# Interface mutations in a minibinder against a Streptomyces DUF5753 protein

The starting design was a 63-residue minibinder that laid its first helix across a DUF5753 domain-containing protein from Streptomyces, with its second and third strands adding contacts alongside. All structures and binding outcomes described here were predicted by computation, and none was measured in an experiment.

Target sequence: MGLYGNHNIHGLLQTSEYARALFEMRRPSYSQDEVERVLAARMARQAVFERSPAPALSFVQEEVTLRRPIGGTMVLRRQLERLLDVGQLRNVEIQVMPANREDHAGMGGGVEVLKFEDGTAVGRSDGAFAGRPVSDPKQLRILELRSGMIRAQALAPRESLAFIEQLLGET

Starting binder sequence: GKRRKVRTIITFPDDEEERQEEIDDVFDDLIYLMSVAIKFSARFYEEDGKLKVVIKAEFEVEN

Folding the sequences together gives this model.
């Protein structure tokens, strides 16, 4: 299993406080020095948002991840505010998968496909290919189709940001 | 500026939990490479019954 479980807010979207809470919940436990090291690495990767030209990034987050108060209610609120901020970037789309949608894979946001300049790609999905990452063009086509279906089932980007604003208003 | 080319091969462990953690780290590193490399690519494959990834990257160097 990964460091944080596969059903949390994506690492590129995490505030420092949210990420720290996840690392401190890990079992077996990190030492304090290890927490600082992995936290620094997690935050450093977010430099991708400041690149010029910035890559296009699309995130689908399940509703349950937006409600789970990792680190406490105030940490979650600031985390949701971060999503709204990042969602304003022209190279970023954030979508919410509502809890009442059926997902055959059961894992909204669980597909990741990275495409490279030479036309090759890699991908993974928790619900496909026994969780193994893939580079084969036929398997990648399946993941791309699934990613498209997931995005079509999720709320549109503007509706998703409105949903997040509504969650903040509930608390 | 000069360009530096790097090629790295990672062999993943047989233990399923350790393997998934390392795969997660690799995907995070690939996302990071999108912010710092001029170009890069990666390919997962199996060799000798083990999962592997080859990562190729090209960077701009200051000198």
């Amino acid at each position: 299993m990964g460091l944080y479980g596969n059903h949390n807010i994506h690492g590129l979207l995490q505030t420092s406080e949210y990420a720290r809470a996840l690392f401190e919940m890990r079992r077996p436990s990190y030492s304090q020095d290890e927490v600082e090291r992995v936290l620094a690495a997690r935050m450093a990767r977010q430099a991708v948002f400041e690149r010029s030209p910035a890559p296009a990034l699309s995130f689908v987050q399940e509703e349950v991840t937006l409600r789970r108060p990792i680190g406490g209610t105030m940490v979650l609120r600031r985390q949701l505010e971060r999503l709204l901020d990042v969602g304003q970037l022209r190279n970023v789309e954030i979508q919410v998968m509502p809890a009442n949608r059926e997902d055959h894979a059961g894992m909204g946001g669980g597909v990741e496909v990275l495409k490279f300049e030479d036309g090759t790609a890699v991908g993974r999905s928790d619900g496909a290919f026994a969780g193994r990452p893939v580079s084969d063009p036929k398997q990648l086509r399946i993941l791309e189709l699934r990613s498209g279906m997931i995005r079509a089932q999720a709320l549109a980007p503007r509706e998703s940001l409105a949903f997040i604003e509504q969650l903040l208003g509930e608390t | 500026g000069k360009r530096r080319k790097v090629r790295t091969i990672i062999t993943f462990p047989d233990d399923e939990e350790e393997r998934q953690e390392e795969i997660d780290d690799v995907f995070d590193d690939l996302i990071y490479l999108m912010s710092v490399a001029i170009k890069f690519s990666a390919r997962f494959y199996e060799e000798d019954g083990k999962l592997k990834v080859v990562i190729k990257a090209e960077f701009e160097v200051e000198n």

On the binder's helix, Phe27, Leu30 and Ile31 gathered around target Leu114, while Glu21, Asp24 and Asp29 formed salt bridges with target Arg26, Arg124 and Arg45, respectively. The binder's strands rested against target Phe116, Val122 and Pro133. Each mutant was made from, and compared with, the best design up to that point, called the working design.

## Y32K

Binder Tyr32, which lay against target Arg45, was changed to lysine. The takeaway for Y32K was that predicted binding held steady. Lys32 only grazed Arg45, suggesting that the ring's contact had contributed little. Tyrosine was retained.

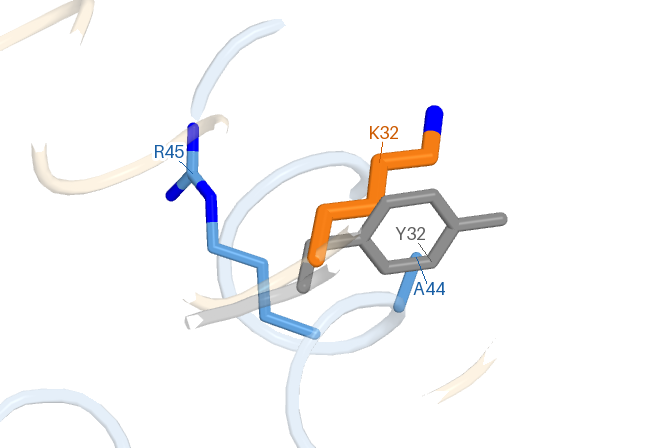
Y32K beside target Ala44 and Arg45, with the old side chain in gray, the new one in orange and target residues in blue. Each close-up shows one of several predicted models, with close polar atoms joined by dashes; only those that persist from model to model count as bonds in the text.

## R19D+F27R

In the binder's helix, Arg19 became aspartate and Phe27 became arginine. Arg19 had no consistent partner, whereas Phe27 sat against target Glu112, Leu114, Val122, Gly123, Arg124 and Pro133. With this pair, modelled binding got far worse. The mutant could not be placed reliably on the target and was discarded. A charge forced between nonpolar side chains and next to target Arg124 was the likely cause, although the mutations were not separated.

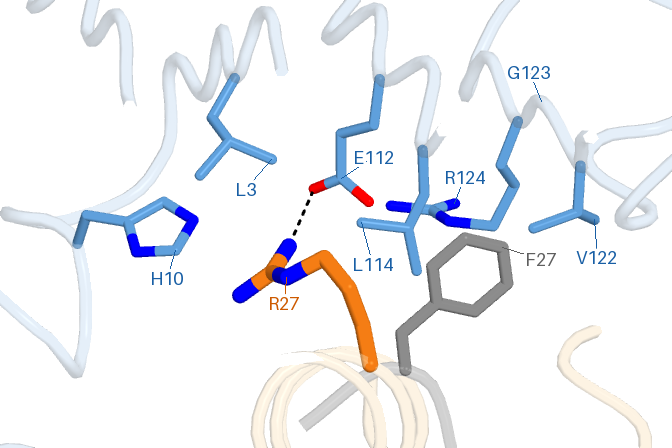
F27R among target Glu112, Leu114, Val122 and Arg124.

## D28E

Binder Asp28, a helix residue touching target Arg45, was lengthened to glutamate. The mutant was expected to bind more strongly than the working design and took its place. Glu28 reached target Gly11 and formed salt bridges with Arg42 and Arg45, and binder Asp25 also paired with Arg45. The extra methylene probably fitted the acid better to this basic patch.

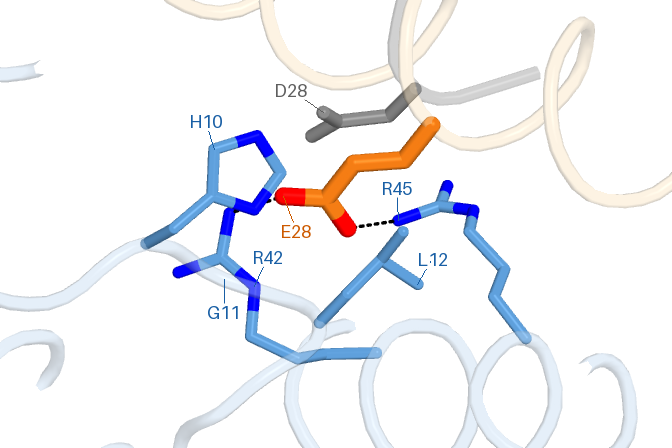
D28E near target Gly11, Arg42 and Arg45.

## D25F+E28D

Binder Asp25, paired with target Arg45, became phenylalanine, and Glu28, which bridged target Arg42 and Arg45, reverted to aspartate. Together the mutations weakened predicted binding and were dropped. Phe25 touched target Val38 but offered no salt bridge, and Asp28 still paired with both arginines but no longer reached target Gly11. Either the lost charge or the shorter reach could have been responsible.

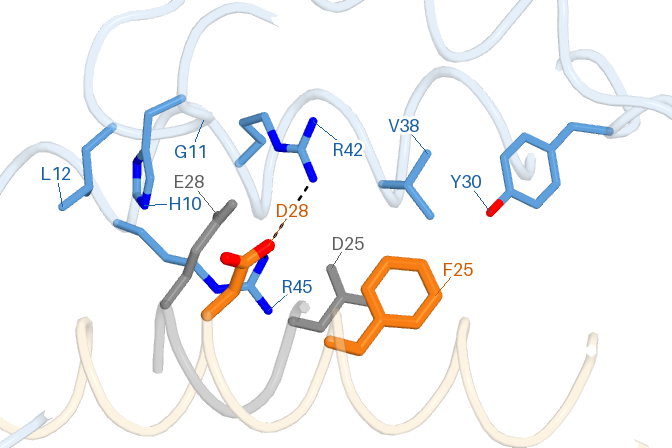
D25F+E28D with target Gly11, Val38, Arg42 and Arg45.

## I23L

Binder Ile23, on the helix against target Arg124 and Pro133, was exchanged for leucine. Set against the working design, the mutant was superior in computed binding and was carried forward. Leu23 kept only the Pro133 contact. Elsewhere, binder Met34 gained target Phe116, and binder Ser35 left target Val48. These shifts did not clearly explain the gain, though leucine's greater preference for helices may have helped.

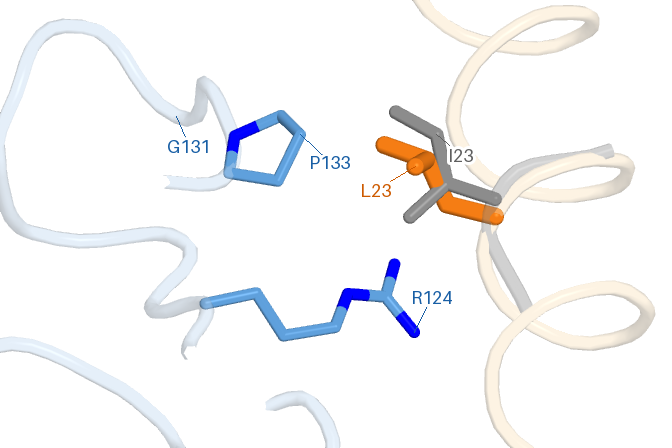
I23L beside target Arg124, Gly131 and Pro133.

## Q20E+K50E

Glutamate replaced both binder Gln20, which hydrogen-bonded to target Arg124 and the Gly131 backbone, and binder Lys50, a third-strand residue without a lasting target contact. There was reason to expect neither stronger nor weaker binding. Glu20 only brushed Arg124 and Glu50 found no partner, so the glutamine's hydrogen bonds seemed dispensable in this setting. Neither mutation was kept.

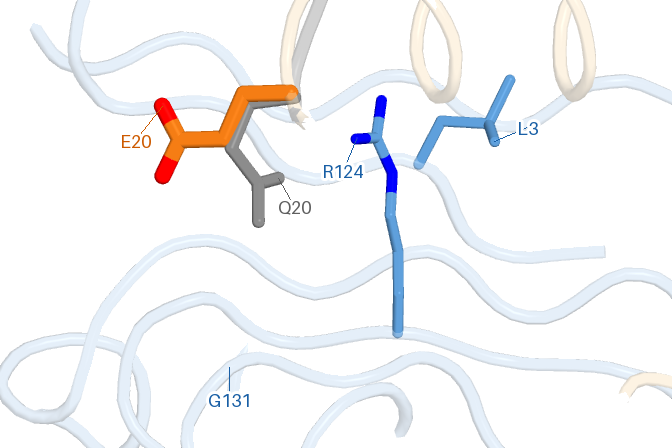
Q20E near target Leu3, Arg124 and Gly131.

## F27T

Binder Phe27, whose ring covered the target strands around Leu114 and Val122, was replaced by threonine. The result was that predicted binding deteriorated sharply, so phenylalanine stayed. Thr27 touched Leu114 and hydrogen-bonded to target Arg124 but gave up the ring's other contacts, and binder Ile31 lost target Leu57. A small polar side chain apparently could not make up for the ring's broad coverage.

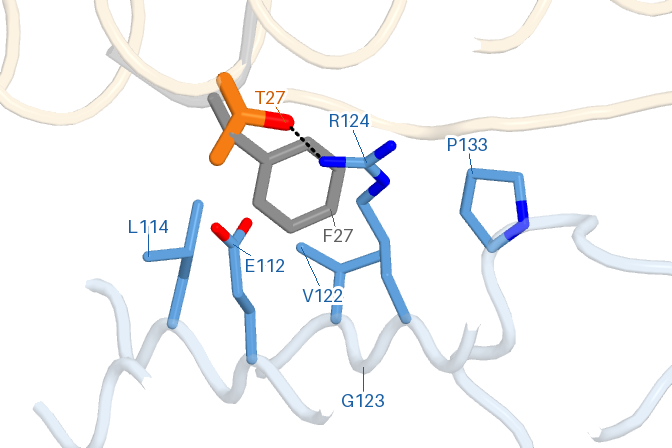
F27T among target Leu114, Val122, Arg124 and Pro133.

## R19M+D24S

Binder Arg19, still without a steady partner, became methionine, and Asp24, salt-bridged to target Arg124, became serine. For this combination, modelled binding got better, and both mutations entered the working design. Met19 lay against target Arg132, while Ser24 scarcely reached Arg124. Replacing a positive charge near Arg132 with a nonpolar chain may have outweighed the lost salt bridge, but neither mutation could be credited alone.

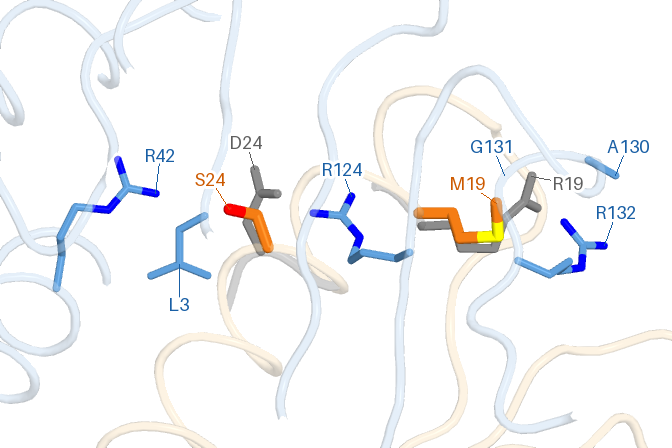
R19M+D24S with target Arg124, Gly131 and Arg132.

## E28L+E46W

Binder Glu28, paired with target Arg45, became leucine, and second-strand Glu46, paired with target Arg132, became tryptophan. The mutant was predicted to bind more weakly than the working design and was set aside. Leu28 contacted target Gly11, Leu12, Arg42 and Arg45, and Trp46 leaned on Arg132. Both salt bridges were gone, and nonpolar contact with these arginines was presumably a poor substitute.

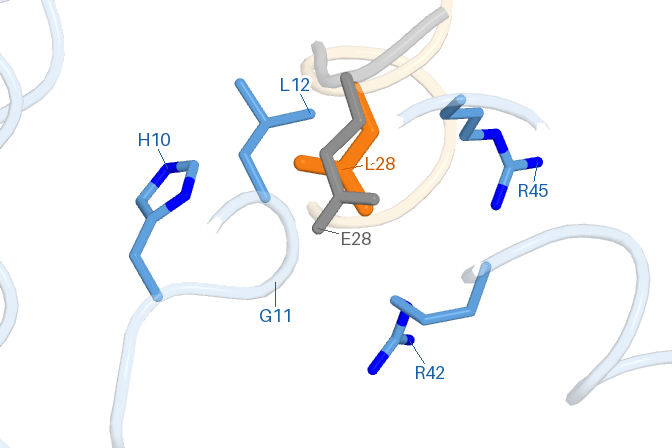
E28L near target Gly11, Leu12, Arg42 and Arg45.

## D25E+E28Y

Binder Asp25, then bridging target Arg42 and Arg45, became glutamate, and Glu28, also paired with Arg45, became tyrosine. These mutations weakened computed binding and were not retained. Glu25 preserved the salt bridges, while Tyr28 spread onto target His10 and hydrogen-bonded to the Gly11 backbone. Loss of the charge at position 28 was again a plausible cause, although an effect of D25E could not be excluded.

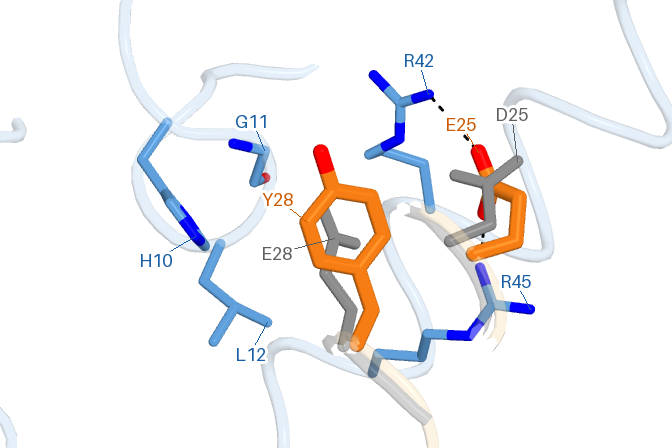
D25E+E28Y with target His10, Gly11, Arg42 and Arg45.

## I31L

Binder Ile31, projecting from the helix among target Leu3, Leu12, Leu57 and Leu114, was changed to leucine. Compared with the working design, the mutant's predicted binding was inferior, and isoleucine remained. Leu31 kept Leu57 and Leu114 but traded Leu3 and Leu12 for target Met1, Val48 and Pro55. Because size and polarity hardly changed, the site appeared sensitive to where the side chain branched.

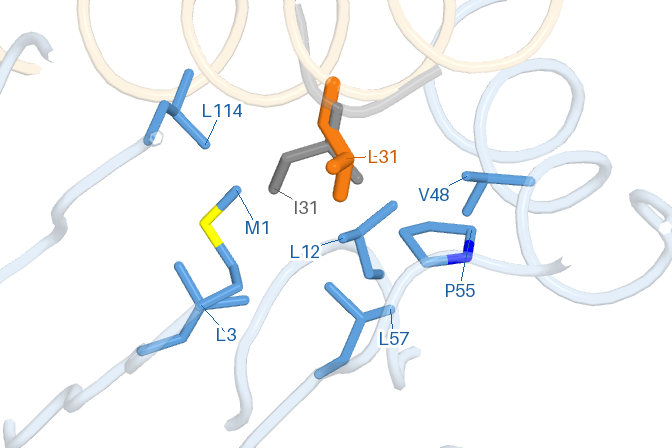
I31L among target Leu12, Val48, Leu57 and Leu114.

## M19R+F40L

Binder Met19, resting on target Arg132, reverted to arginine, and second-strand Phe40, resting on target Phe116, became leucine. The pair was expected to make binding neither stronger nor weaker, and the working design was unchanged. Arg19 brought a like charge close to Arg132, while Leu40 maintained the Phe116 contact. The mutations may each have been neutral, or their effects may have cancelled.

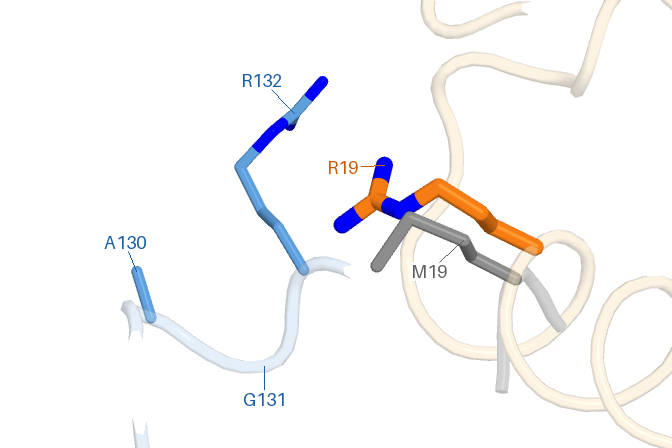
M19R beside target Ala130, Gly131 and Arg132.

## L23I

Binder Leu23, by now touching both target Arg124 and Pro133, was returned to isoleucine. The upshot was that modelled binding deteriorated, so leucine was kept. Ile23 touched the same residues, and its contacts therefore offered no explanation. The result agreed with the earlier exchange, consistent with a β-branched side chain suiting this point of the helix less well.

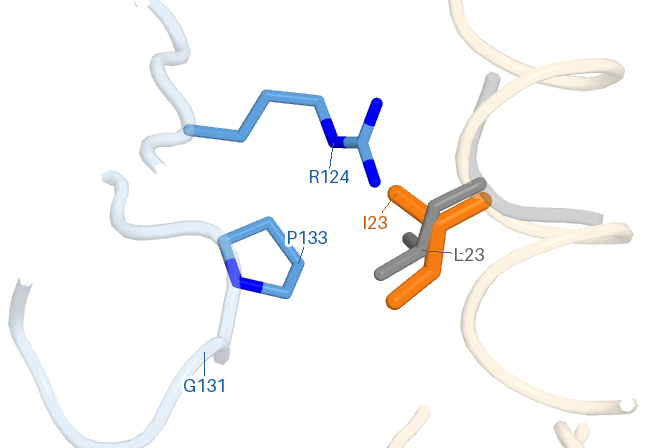
L23I beside target Arg124, Gly131 and Pro133.

## E17Q+F40L

Binder Glu17, a helix residue with no persistent target contact, became glutamine, and Phe40, against target Phe116, again became leucine. In this case, predicted binding got better, and the mutant became the working design. Gln17 hydrogen-bonded to the backbone of target Arg27, Leu40 stayed on Phe116, and binder Glu28 regained its salt bridge with target Arg42. The amide, which can donate a hydrogen bond where a carboxylate cannot, may have helped, but its effect was not isolated from that of F40L.

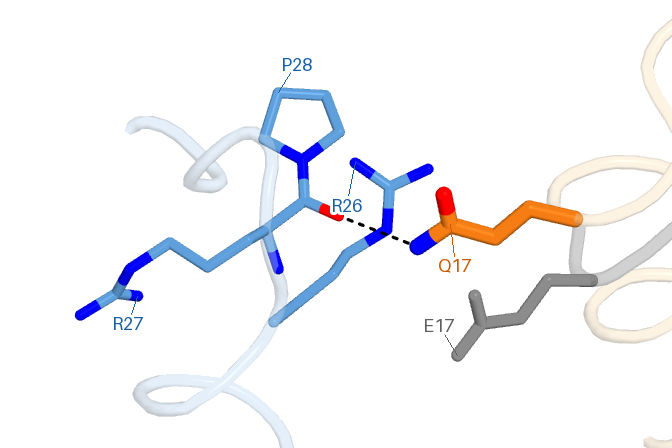
E17Q near target Arg26, Arg27 and Pro28.

## V36I

Binder Val36, at the end of the helix against target Arg51, was enlarged to isoleucine. The mutant was predicted to bind on par with the working design and was not adopted. Ile36 made the same contact, and binder Ser35 gained a backbone hydrogen bond to that arginine. The added carbon seemed to find little more to cover.

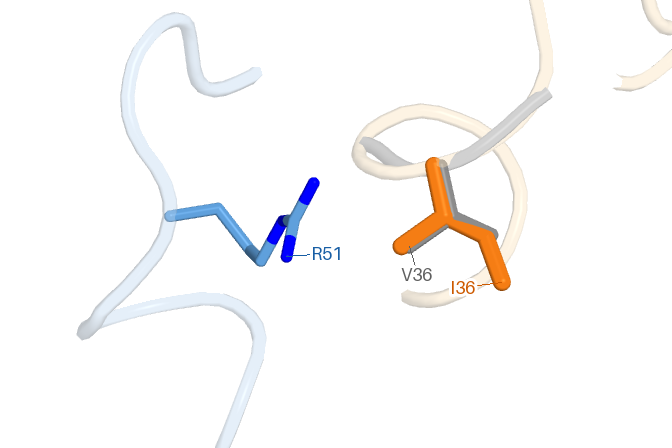
V36I beside target Arg51.

## Q17N+F27S

Binder Gln17, bonded to the backbone of target Arg27, was shortened to asparagine, and binder Phe27, seated on target Leu114, Val122 and their neighbours, became serine. The two mutations weakened modelled binding and were rejected. Asn17 made no regular contact, and Ser27 offered only a hydrogen bond to target Glu112. Removal of the ring probably mattered, though the contacts did not explain why the decline was milder than with F27T.

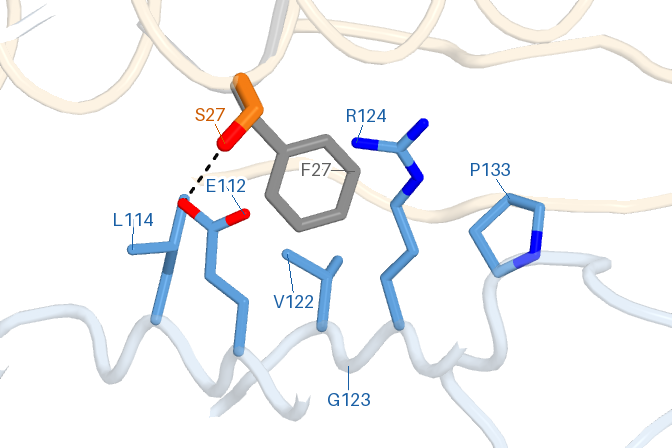
F27S among target Glu112, Leu114, Val122 and Arg124.

## F27Q

Glutamine was placed at binder position 27, where phenylalanine lay over target Glu112, Leu114, Val122, Gly123 and Arg124. Against the working design, computed binding was far inferior, and the mutation was discarded. Gln27 merely skimmed the site, and binder Met34 lost target Leu114 and Phe116. A flexible amide was presumably too polar and too slender to replace the ring.

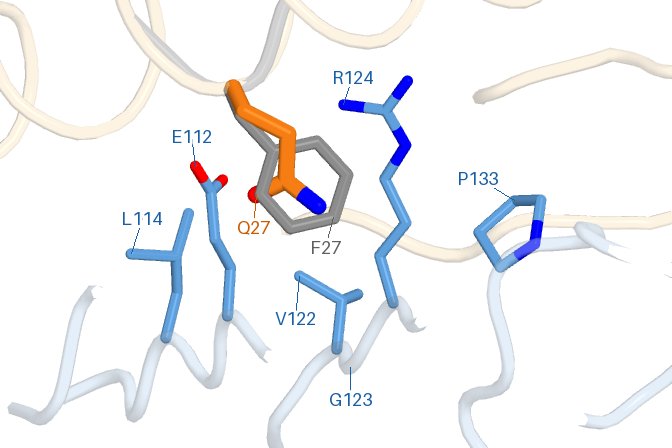
F27Q with target Glu112, Leu114, Val122 and Arg124.

## I31F

Binder Ile31, in contact with target Leu12, Leu57 and Leu114, was enlarged to phenylalanine. There was reason to expect weaker binding, so isoleucine was retained. Phe31 kept those partners and added target Met1 and Leu3, but binder Met34 lost target Phe116. As with I31L, shape seemed to matter more than reach, and the ring may have disturbed the seating of the helix.

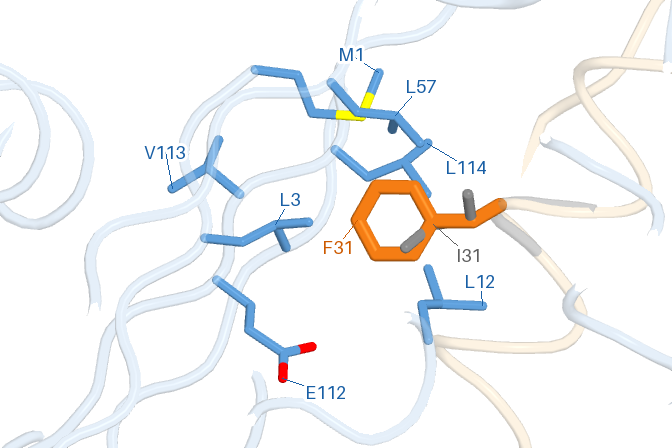
I31F among target Met1, Leu3, Leu12, Leu57 and Leu114.

## The final design and the target's preferences

The best design overall carried E17Q+R19M+I23L+D24S+D28E+F40L. Its predicted binding was far better than that of the starting design, and its interface was modelled with confidence.

Final binder sequence: GKRRKVRTIITFPDDEQEMQEELSDVFEDLIYLMSVAIKLSARFYEEDGKLKVVIKAEFEVEN

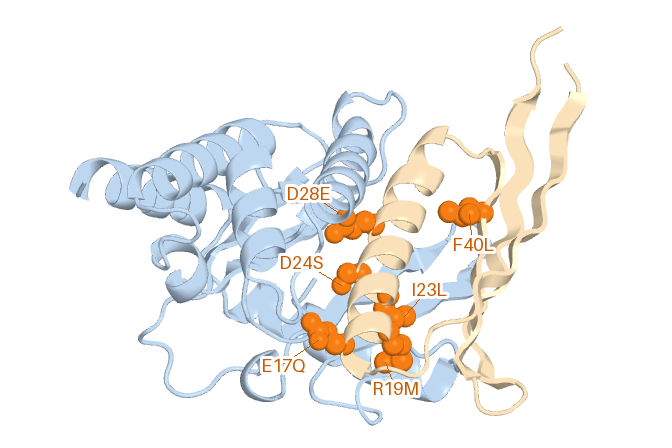
The whole final complex, with the target in pale blue, the binder in pale orange and side chains that differ from the start as orange spheres.

The predictions favored a binder helix with a closely fitted nonpolar core: phenylalanine at position 27 over target Leu114 and Val122, isoleucine at 31 among the target's leucines, and leucine rather than isoleucine at 23 against target Pro133. Beside this core, they favored acidic side chains facing target Arg42 and Arg45, most clearly glutamate at binder position 28, accompanied by aspartate at 25.

Binder Gln17, Met19, Ser24 and Leu40 were favored only as members of pairs, so their individual value remained uncertain. Target Phe116 accepted either leucine or phenylalanine from binder position 40, and the mutations tried at 20, 32, 36 and 50 made little predicted difference.

The predictions argued most strongly against polar or charged residues at binder position 27. They also disfavored leucine or phenylalanine at 31, and every combination that removed an acid facing target Arg45, even when the replacement touched more of the target.